Designing a Minibinder Against a DUF1579 Protein

The surface this binder covers, on a DUF1579 domain-containing protein from Chloroflexota, is a patch of strands rich in aromatic side chains, bordered by loops carrying charged residues.

Target sequence: MSVPTSLQVAVGTWSGTNQLFLPGEPTRETESALTVALVAKGKFCIIAYTWAFKGEPQDGLMVIGYNEEQVVIAWIDSWHMGDQMMQCEGQVDTNGAIVVRGSYKVEGHPDWGWRMVVAPTSDALRIEMYNVTPDGQEMLGVAATYGR

Starting minibinder, 71 residues: METKEELKKFIERLLKSGKAGHYFYLWPVFYLLERAGFPDVGEEVFSEFYDDDSDDVEDILERLLEKLEEE

Folding the sequences together gives this model.
């Protein structure tokens, strides 16, 4: 099976909220729309979503592939990533959640990690993203929750 | 990046690199401010960002340099 079953059952359009966590400040929350679709003859899945920062529209895209032992996500986002793409790798857990890690460069400093959890169920979808210090401490950056 | 001077050099490199507008640097910069002993500077400048004075990470970094010079 080339796409995790949890994502296959999540195909469609979702709506909900995106929470952004910034250092030292209250959580920001905006409306968010999310679409899950199979592409490349069902070999890959995309998750496309919209959100906003201070009223300015933002969007992002995950391209998700799976081999026998590993899930891979290529991620872009208009706000978080600038003009960069992030490749993340990981596993599908026993609950069907996709748990992946990537990294980003911090010039003159060790790389930081970025951990993502994509957790679809039949009637709910949750996305969490964490900044991970070089020492392994996690700080929640994004929490998004969707229904349909 | 444990001292004020090392932190200032890091911020200056980000500004000169052409990558200063990448929002993913907010957490590393805030983290390094705390480790260098300037958590109040970080909290002050980042709260200005949230008050819609500026959406630009470069403006945040420039203000951090100004505040650090005052310390």
């Amino acid at each position: 099976m080339s796409v995790p079953t949890s994502l296959q059952v999540a195909v469609g359009t979702w709506s909900g909220t995106n929470q952004l966590f910034l250092p030292g400040e209250p959580t920001r929350e905006t409306e968010s729309a999310l679409t899950v679709a199979l592409v490349a003859k069902g070999k890959f899945c995309i998750i496309a979503y919209t959100w906003a920062f201070k009223g300015e529209p933002q969007d992002g895209l995950m391209v998700i592939g799976y081999n026998e032992e590993q899930v891979v996500i290529a991620w872009i986002d208009s706000w978080h990533m600038g003009d960069q793409m992030m490749q993340c790798e990981g596993q599908v857990d026993t609950n069907g959640a996709i748990v992946v890690r990537g990294s980003y460069k911090v010039e003159g400093h060790p790389d930081w990690g970025w951990r993502m959890v994509v957790a679809p169920t039949s009637d709910a979808l949750r996305i969490e993203m964490y900044n991970v210090t070089p020492d392994g401490q996690e700080m929640l950056g994004v929490a998004a929750t969707y229904g349909r | 990046m444990e001292t004020k001077e090392e932190l200032k050099k890091f911020i200056e490199r980000l500004l000169k690199s052409g990558k200063a507008g990448h929002y993913f640097y907010l957490w590393p910069v805030f983290y390094l401010l705390e480790r260098a002993g300037f958590p109040d500077v970080g909290e002050e400048v980042f709260s200005e960002f949230y008050d819609d004075d500026s959406d630009d990470v470069e403006d945040i970094l420039e203000r951090l340099l100004e505040k650090l010079e005052e310390e």

All structures and effects on binding here are computed estimates, with no experiment behind them. Each trial mutates the template, meaning the best binder so far.

What happens when phenylalanine 46 goes to methionine and aspartate 52 to phenylalanine? Predicted affinity holds about level. Met46, in the third helix, trades the target's Pro23 for Gly24 and Glu25, while Phe52 reaches from a loop to target Leu22 and Glu25. Hydrogen bonds lost elsewhere may offset these contacts.

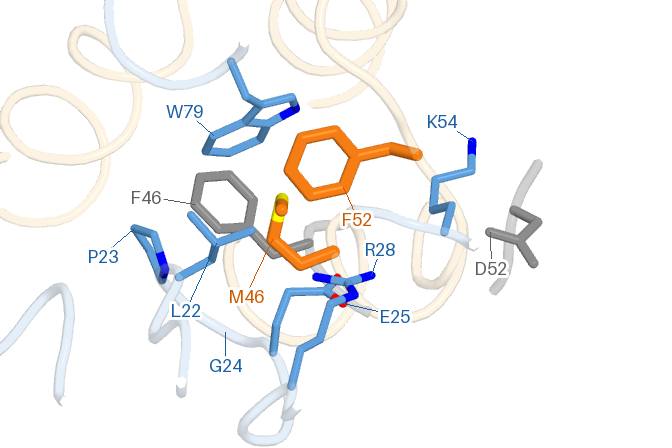
Aspartate 52 to phenylalanine and phenylalanine 46 to methionine near target Leu22 and Glu25, with old side chains gray, new ones orange and target residues blue. These views use one predicted model apiece and draw its polar contacts as dashes; the text goes by what most predictions agree on, which may be fewer bonds.

How does the binder take phenylalanine 24 to valine, tryptophan 27 to tyrosine, phenylalanine 49 to tyrosine and tyrosine 50 to glutamine? It is inferior by the score. Val24 loses the target's Met81, and Gln50 gives up packing and hydrogen bonds to merely graze target Arg28. Tyr27 gains a hydrogen bond to target His80 and Tyr49 keeps its partners, but no single mutation can be blamed.

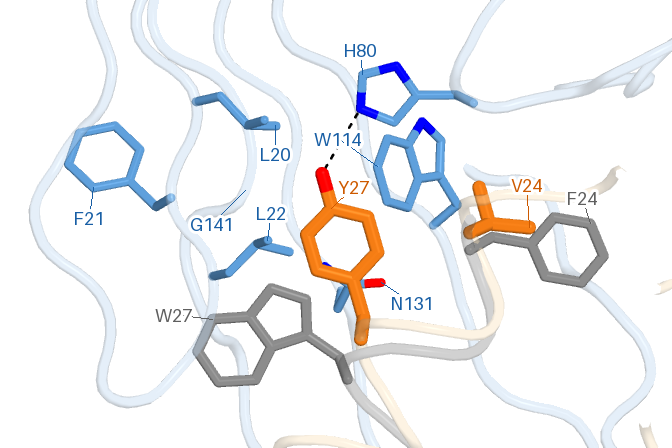
Tryptophan 27 to tyrosine and phenylalanine 24 to valine, with target His80, Trp114 and Asn131.

What about proline 28 to arginine with serine 54 to glutamate? Predicted affinity falls. Pro28, in the second helix, nestles against the target's Tyr104, Val106 and Trp112; arginine keeps only Trp112, though it hydrogen-bonds to the target backbone. Glu54 loses a hydrogen bond to target Lys54. A long, charged side chain probably suits the proline's nonpolar niche poorly.

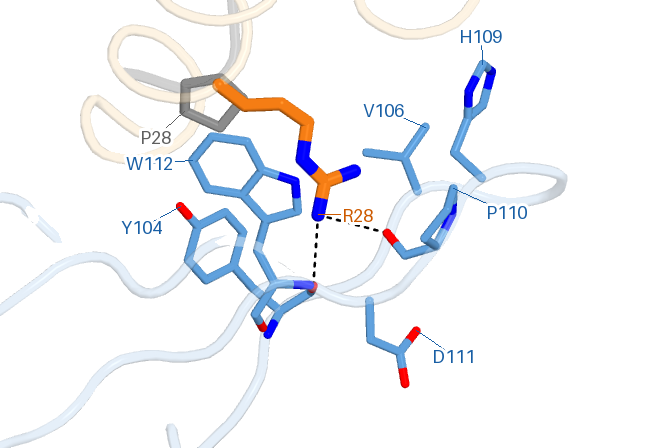
Proline 28 to arginine, among target Tyr104, Val106, Pro110 and Trp112.

Where do arginine 13 to isoleucine and lysine 19 to histidine lead? The result is inferior by the score. Both original residues only skim the target. Ile13 now packs on target Glu107 and His19 makes no lasting contact. The cost may be indirect, since the binder's Trp27 and Tyr50 each lose a hydrogen bond.

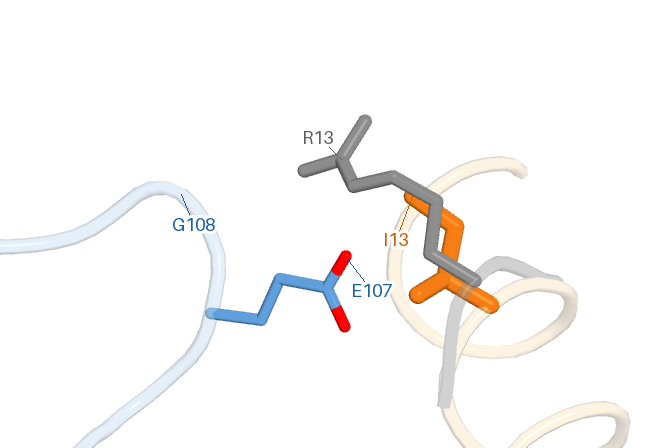
Arginine 13 to isoleucine, beside target Glu107 and Gly108.

What follows from phenylalanine 10 to glutamate and tyrosine 50 to tryptophan? The score is essentially unchanged. Glu10, in the first helix, exchanges packing on the target's Val106 for a hydrogen bond to His109. Trp50 keeps target Leu22 and Glu25 and adds Phe53, so another broad ring seems acceptable here.

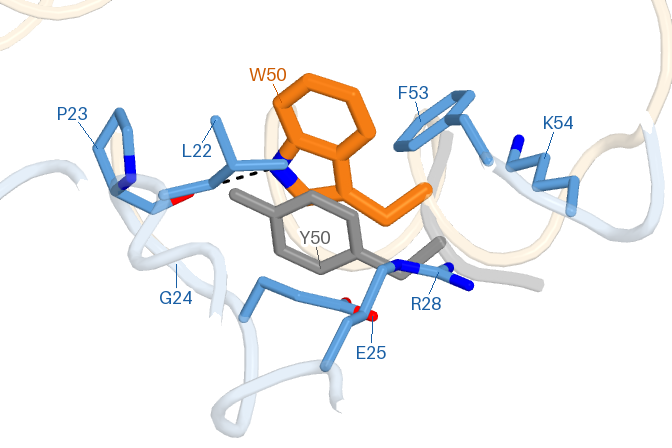
Tyrosine 50 to tryptophan, with target Leu22, Glu25 and Phe53.

Suppose we change phenylalanine 10 to lysine, leucine 26 to methionine, tryptophan 27 to valine and phenylalanine 30 to glutamate? Predicted affinity drops, and the binder can no longer be placed reliably. Three aromatic rings go at once, including two against the target's Pro23. That is a plausible cause, but there are no dependable new contacts to check.

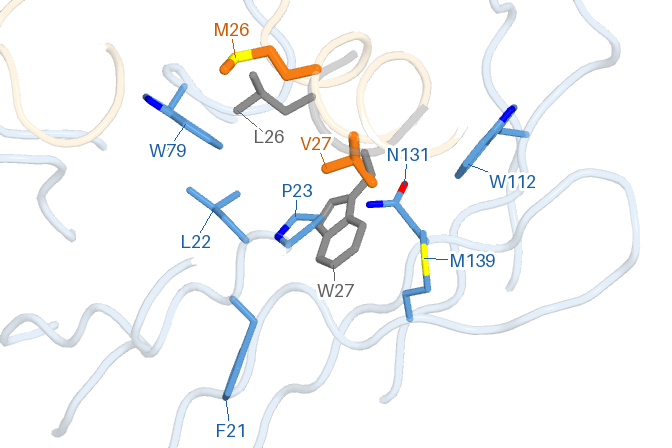
Tryptophan 27 to valine and leucine 26 to methionine, with target Leu22, Pro23 and Trp79.

How do histidine 22 to lysine, tyrosine 23 to histidine, phenylalanine 24 to valine and leucine 32 to phenylalanine fare together? They leave predicted affinity about where it was. His23 and Val24 form backbone hydrogen bonds with the target's loop at Trp79 and His80, Lys22 reaches target Met81, and Phe32 adds target Trp112. Losses around target Pro23 and Met139 may cancel these gains.

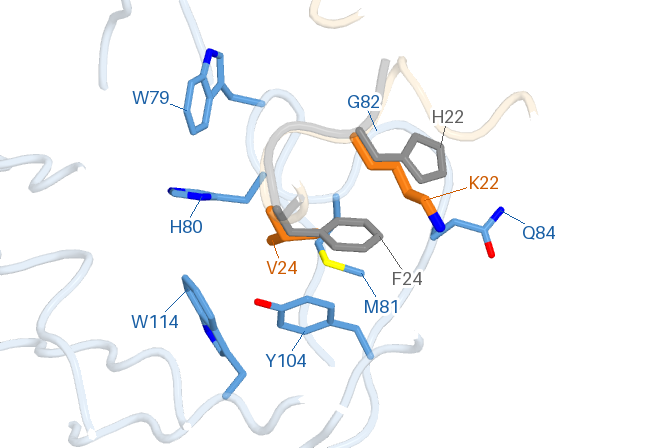
Phenylalanine 24 to valine and histidine 22 to lysine, with target His80, Met81 and Gln84.

What comes of proline 28 to asparagine and phenylalanine 49 to leucine? This design is inferior by the score, and its position on the target is uncertain. A polar amide replaces the proline, and Phe49's ring no longer faces the target's Phe53. Either could matter, though both replacements of Pro28 have now accompanied a decline.

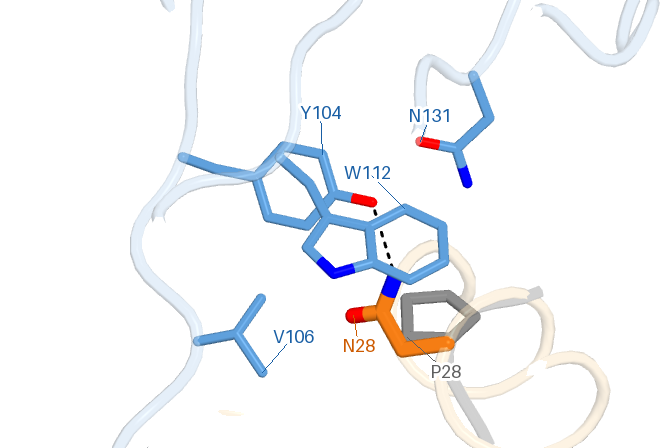
Proline 28 to asparagine, with target Tyr104, Val106 and Trp112.

And histidine 22 to lysine with tyrosine 50 to glutamine? The score shows no real difference. Lys22 lets go of the target's Gln84, and Gln50 swaps the tyrosine's contacts for target Pro26. A new salt bridge from binder Arg13 to target Glu107 may help compensate.

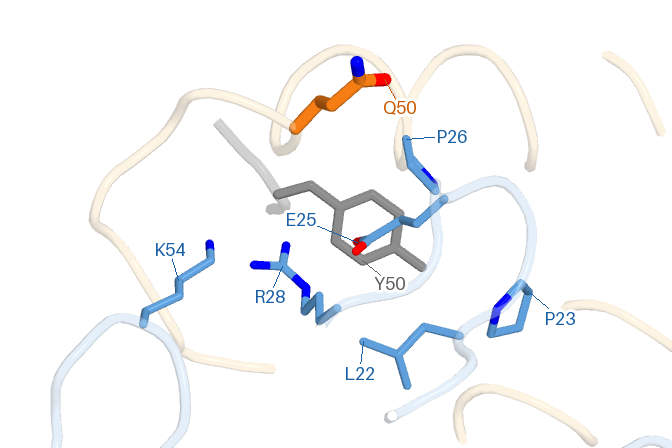
Tyrosine 50 to glutamine, near target Glu25, Pro26 and Arg28.

What does tryptophan 27 to glutamate do alone? Predicted affinity stays much the same. Glutamate loses the target's Leu22 and a hydrogen bond to the Phe21 backbone, but keeps Pro23, Asn131 and Met139 and adds Trp112. Tryptophan's bulk appears dispensable in this template.

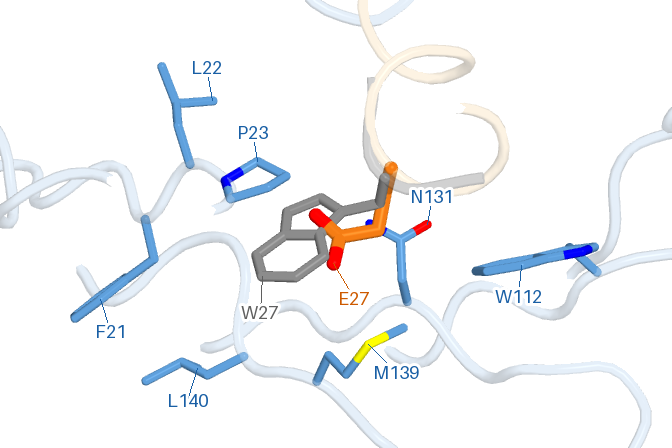
Tryptophan 27 to glutamate, with target Pro23, Trp112, Asn131 and Met139.

What is the effect of serine 17 to alanine? Predicted affinity rises, and this becomes the template. Serine only brushes the target's Glu107, whereas alanine packs against it, and binder Gly21 and Tyr23 gain backbone hydrogen bonds to target Gly82 and His80. Alanine favors helices, so it may steady the first helix and help seat what follows.

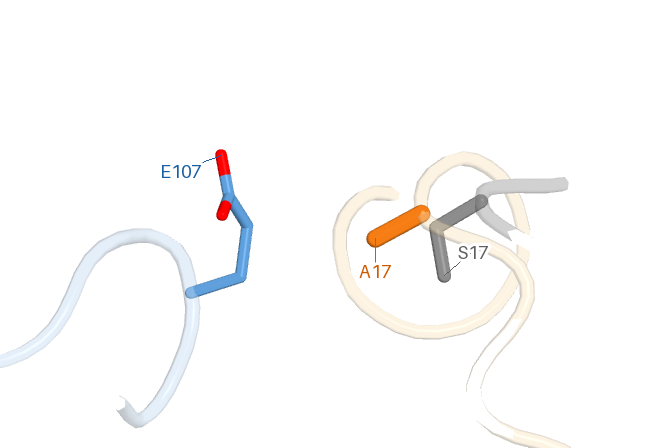
Serine 17 to alanine, beside target Glu107.

What if we combine leucine 14 to threonine, tryptophan 27 to tyrosine, glutamate 43 to serine and aspartate 52 to serine? The combination is superior by the score, and all four carry forward. Tyr27 fits against the target's Trp114 and Gly141 and hydrogen-bonds to His80. Ser43 makes new hydrogen bonds to target Gly24 and Glu25, where glutamate might have been repelled. Thr14 recedes from target Glu107, and Ser52 keeps a backbone bond to target Lys54. Tyr27 also appeared in an inferior design, so the credit belongs to the group.

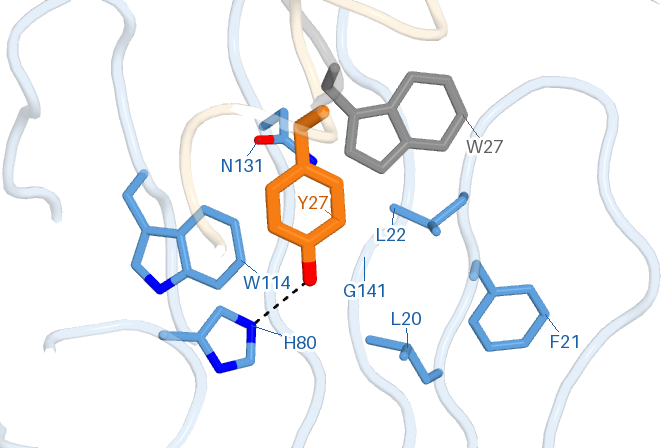
Tryptophan 27 to tyrosine, with target His80, Trp114 and Gly141.

How does this template respond to leucine 26 to isoleucine, tyrosine 27 to glutamine, phenylalanine 46 to tyrosine and tyrosine 50 to aspartate? Predicted affinity falls sharply. Ile26 loses the target's Trp79, Gln27 loses His80 and Trp114, and Tyr46 and Asp50 both lose Phe53. Asp50 forms a salt bridge with target Arg28 but sits near the like charge of Glu25. The damage may well be shared.

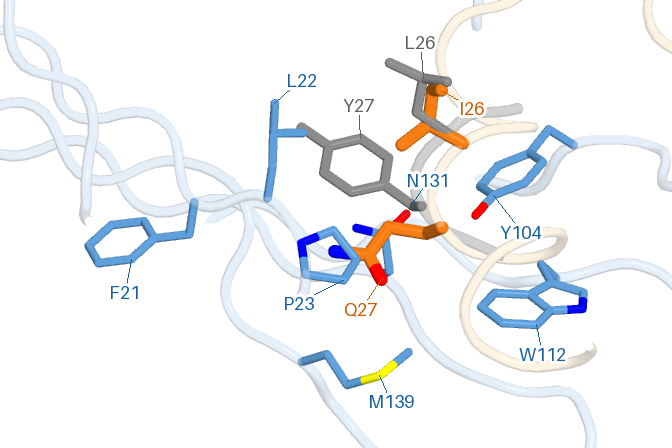
Tyrosine 27 to glutamine and leucine 26 to isoleucine, with target Leu22, Pro23 and Trp112.

What do phenylalanine 10 to threonine and tyrosine 23 to isoleucine bring? The pair is superior by the score and joins the template. Thr10 gives up the target's Val106 but hydrogen-bonds to His109. Ile23 leaves target Phe53 and Trp79 for His80, Met81, Tyr104 and Trp114, a largely nonpolar pocket that seems to suit a branched hydrocarbon. Binder His22 now pairs its backbone with target Trp79 and His80.

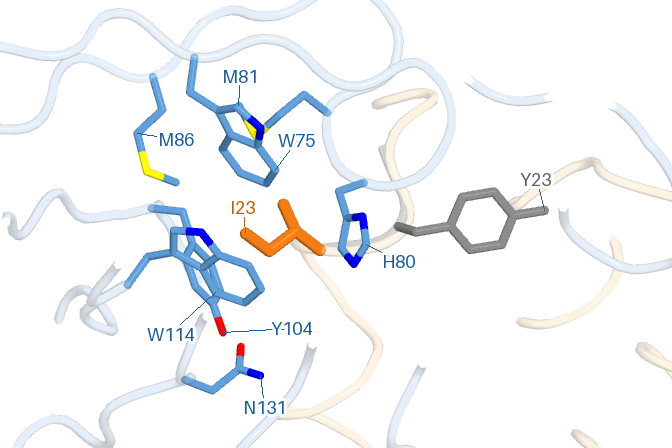
Tyrosine 23 to isoleucine, among target His80, Met81, Tyr104 and Trp114.

What happens with histidine 22 to asparagine? Predicted affinity falls. Asparagine hydrogen-bonds to the target's Gln84, but the backbone pairing disappears, and binder Ile23 loses most of its pocket. Histidine may hold this arrangement in place, a role it lacked when lysine was tolerated earlier.

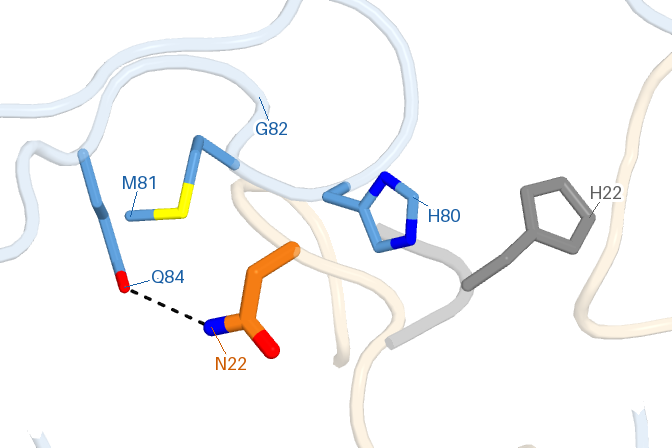
Histidine 22 to asparagine, with target His80, Met81 and Gln84.

How about tyrosine 50 to arginine? It proves inferior by the score. Tyrosine now lies against the target's Arg28, Phe53 and Lys54, and arginine abandons all three for a salt bridge with Glu25. That exposed charge pair apparently cannot replace the ring's packing.

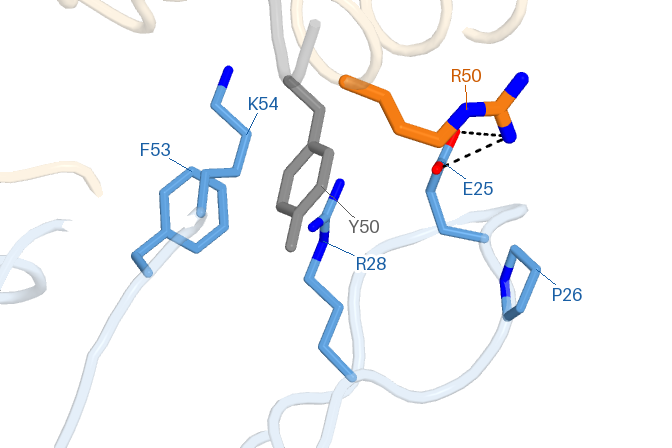
Tyrosine 50 to arginine, with target Glu25, Arg28 and Phe53.

And what of tyrosine 50 to valine? Predicted affinity drops steeply. Valine scarcely reaches the target's Arg28 and Lys54, and binder Asp55 loses its salt bridge to that lysine. Being nonpolar is evidently not enough: this template seems to need a ring's reach, although the starting design tolerated glutamine in one pairing.

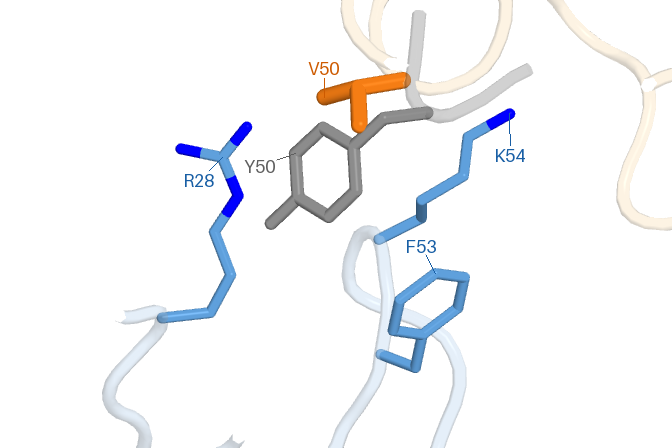
Tyrosine 50 to valine, with target Arg28, Phe53 and Lys54.

The best design is therefore the template carrying Thr10, Thr14, Ala17, Ile23, Tyr27, Ser43 and Ser52. It is far superior to the start by the score, with a confidently modeled interface.

Final sequence: METKEELKKTIERTLKAGKAGHIFYLYPVFYLLERAGFPDVGSEVFSEFYDSDSDDVEDILERLLEKLEEE

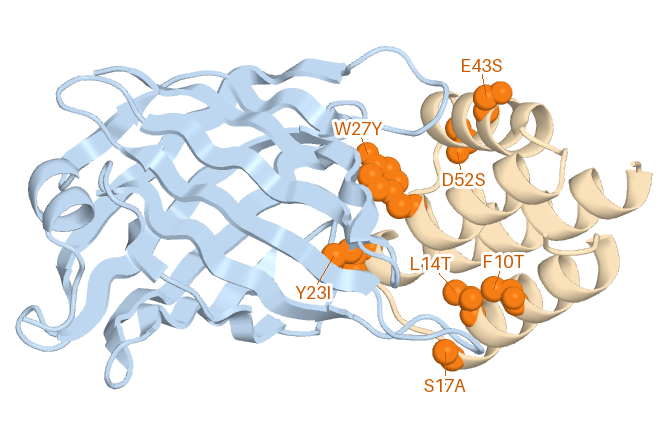
The final complex, with the target pale blue, the binder pale orange and side chains that differ from the start as orange spheres.

For this target, the predictions favor a second helix that fits closely into the aromatic patch. His22 pairs its backbone with the target's Trp79 and His80, nonpolar Ile23 meets target Tyr104 and Trp114, and compact Pro28 rests on target Val106 and Trp112. Tyr27 packs beside them and, in the final model, hydrogen-bonds to the backbone of target Phe21 and Leu140, though its own contribution was never isolated.

On the flanks, the predictions favor small Ala17 against the target's Glu107, and rings at binder positions 46, 49 and 50 around target Phe53. They argue against asparagine at 22, short or charged side chains at 50 once its ring packs there, and, less certainly, polar replacements for Pro28 or removing several rings together. A new salt bridge is a poor predicted trade for broad packing on this surface.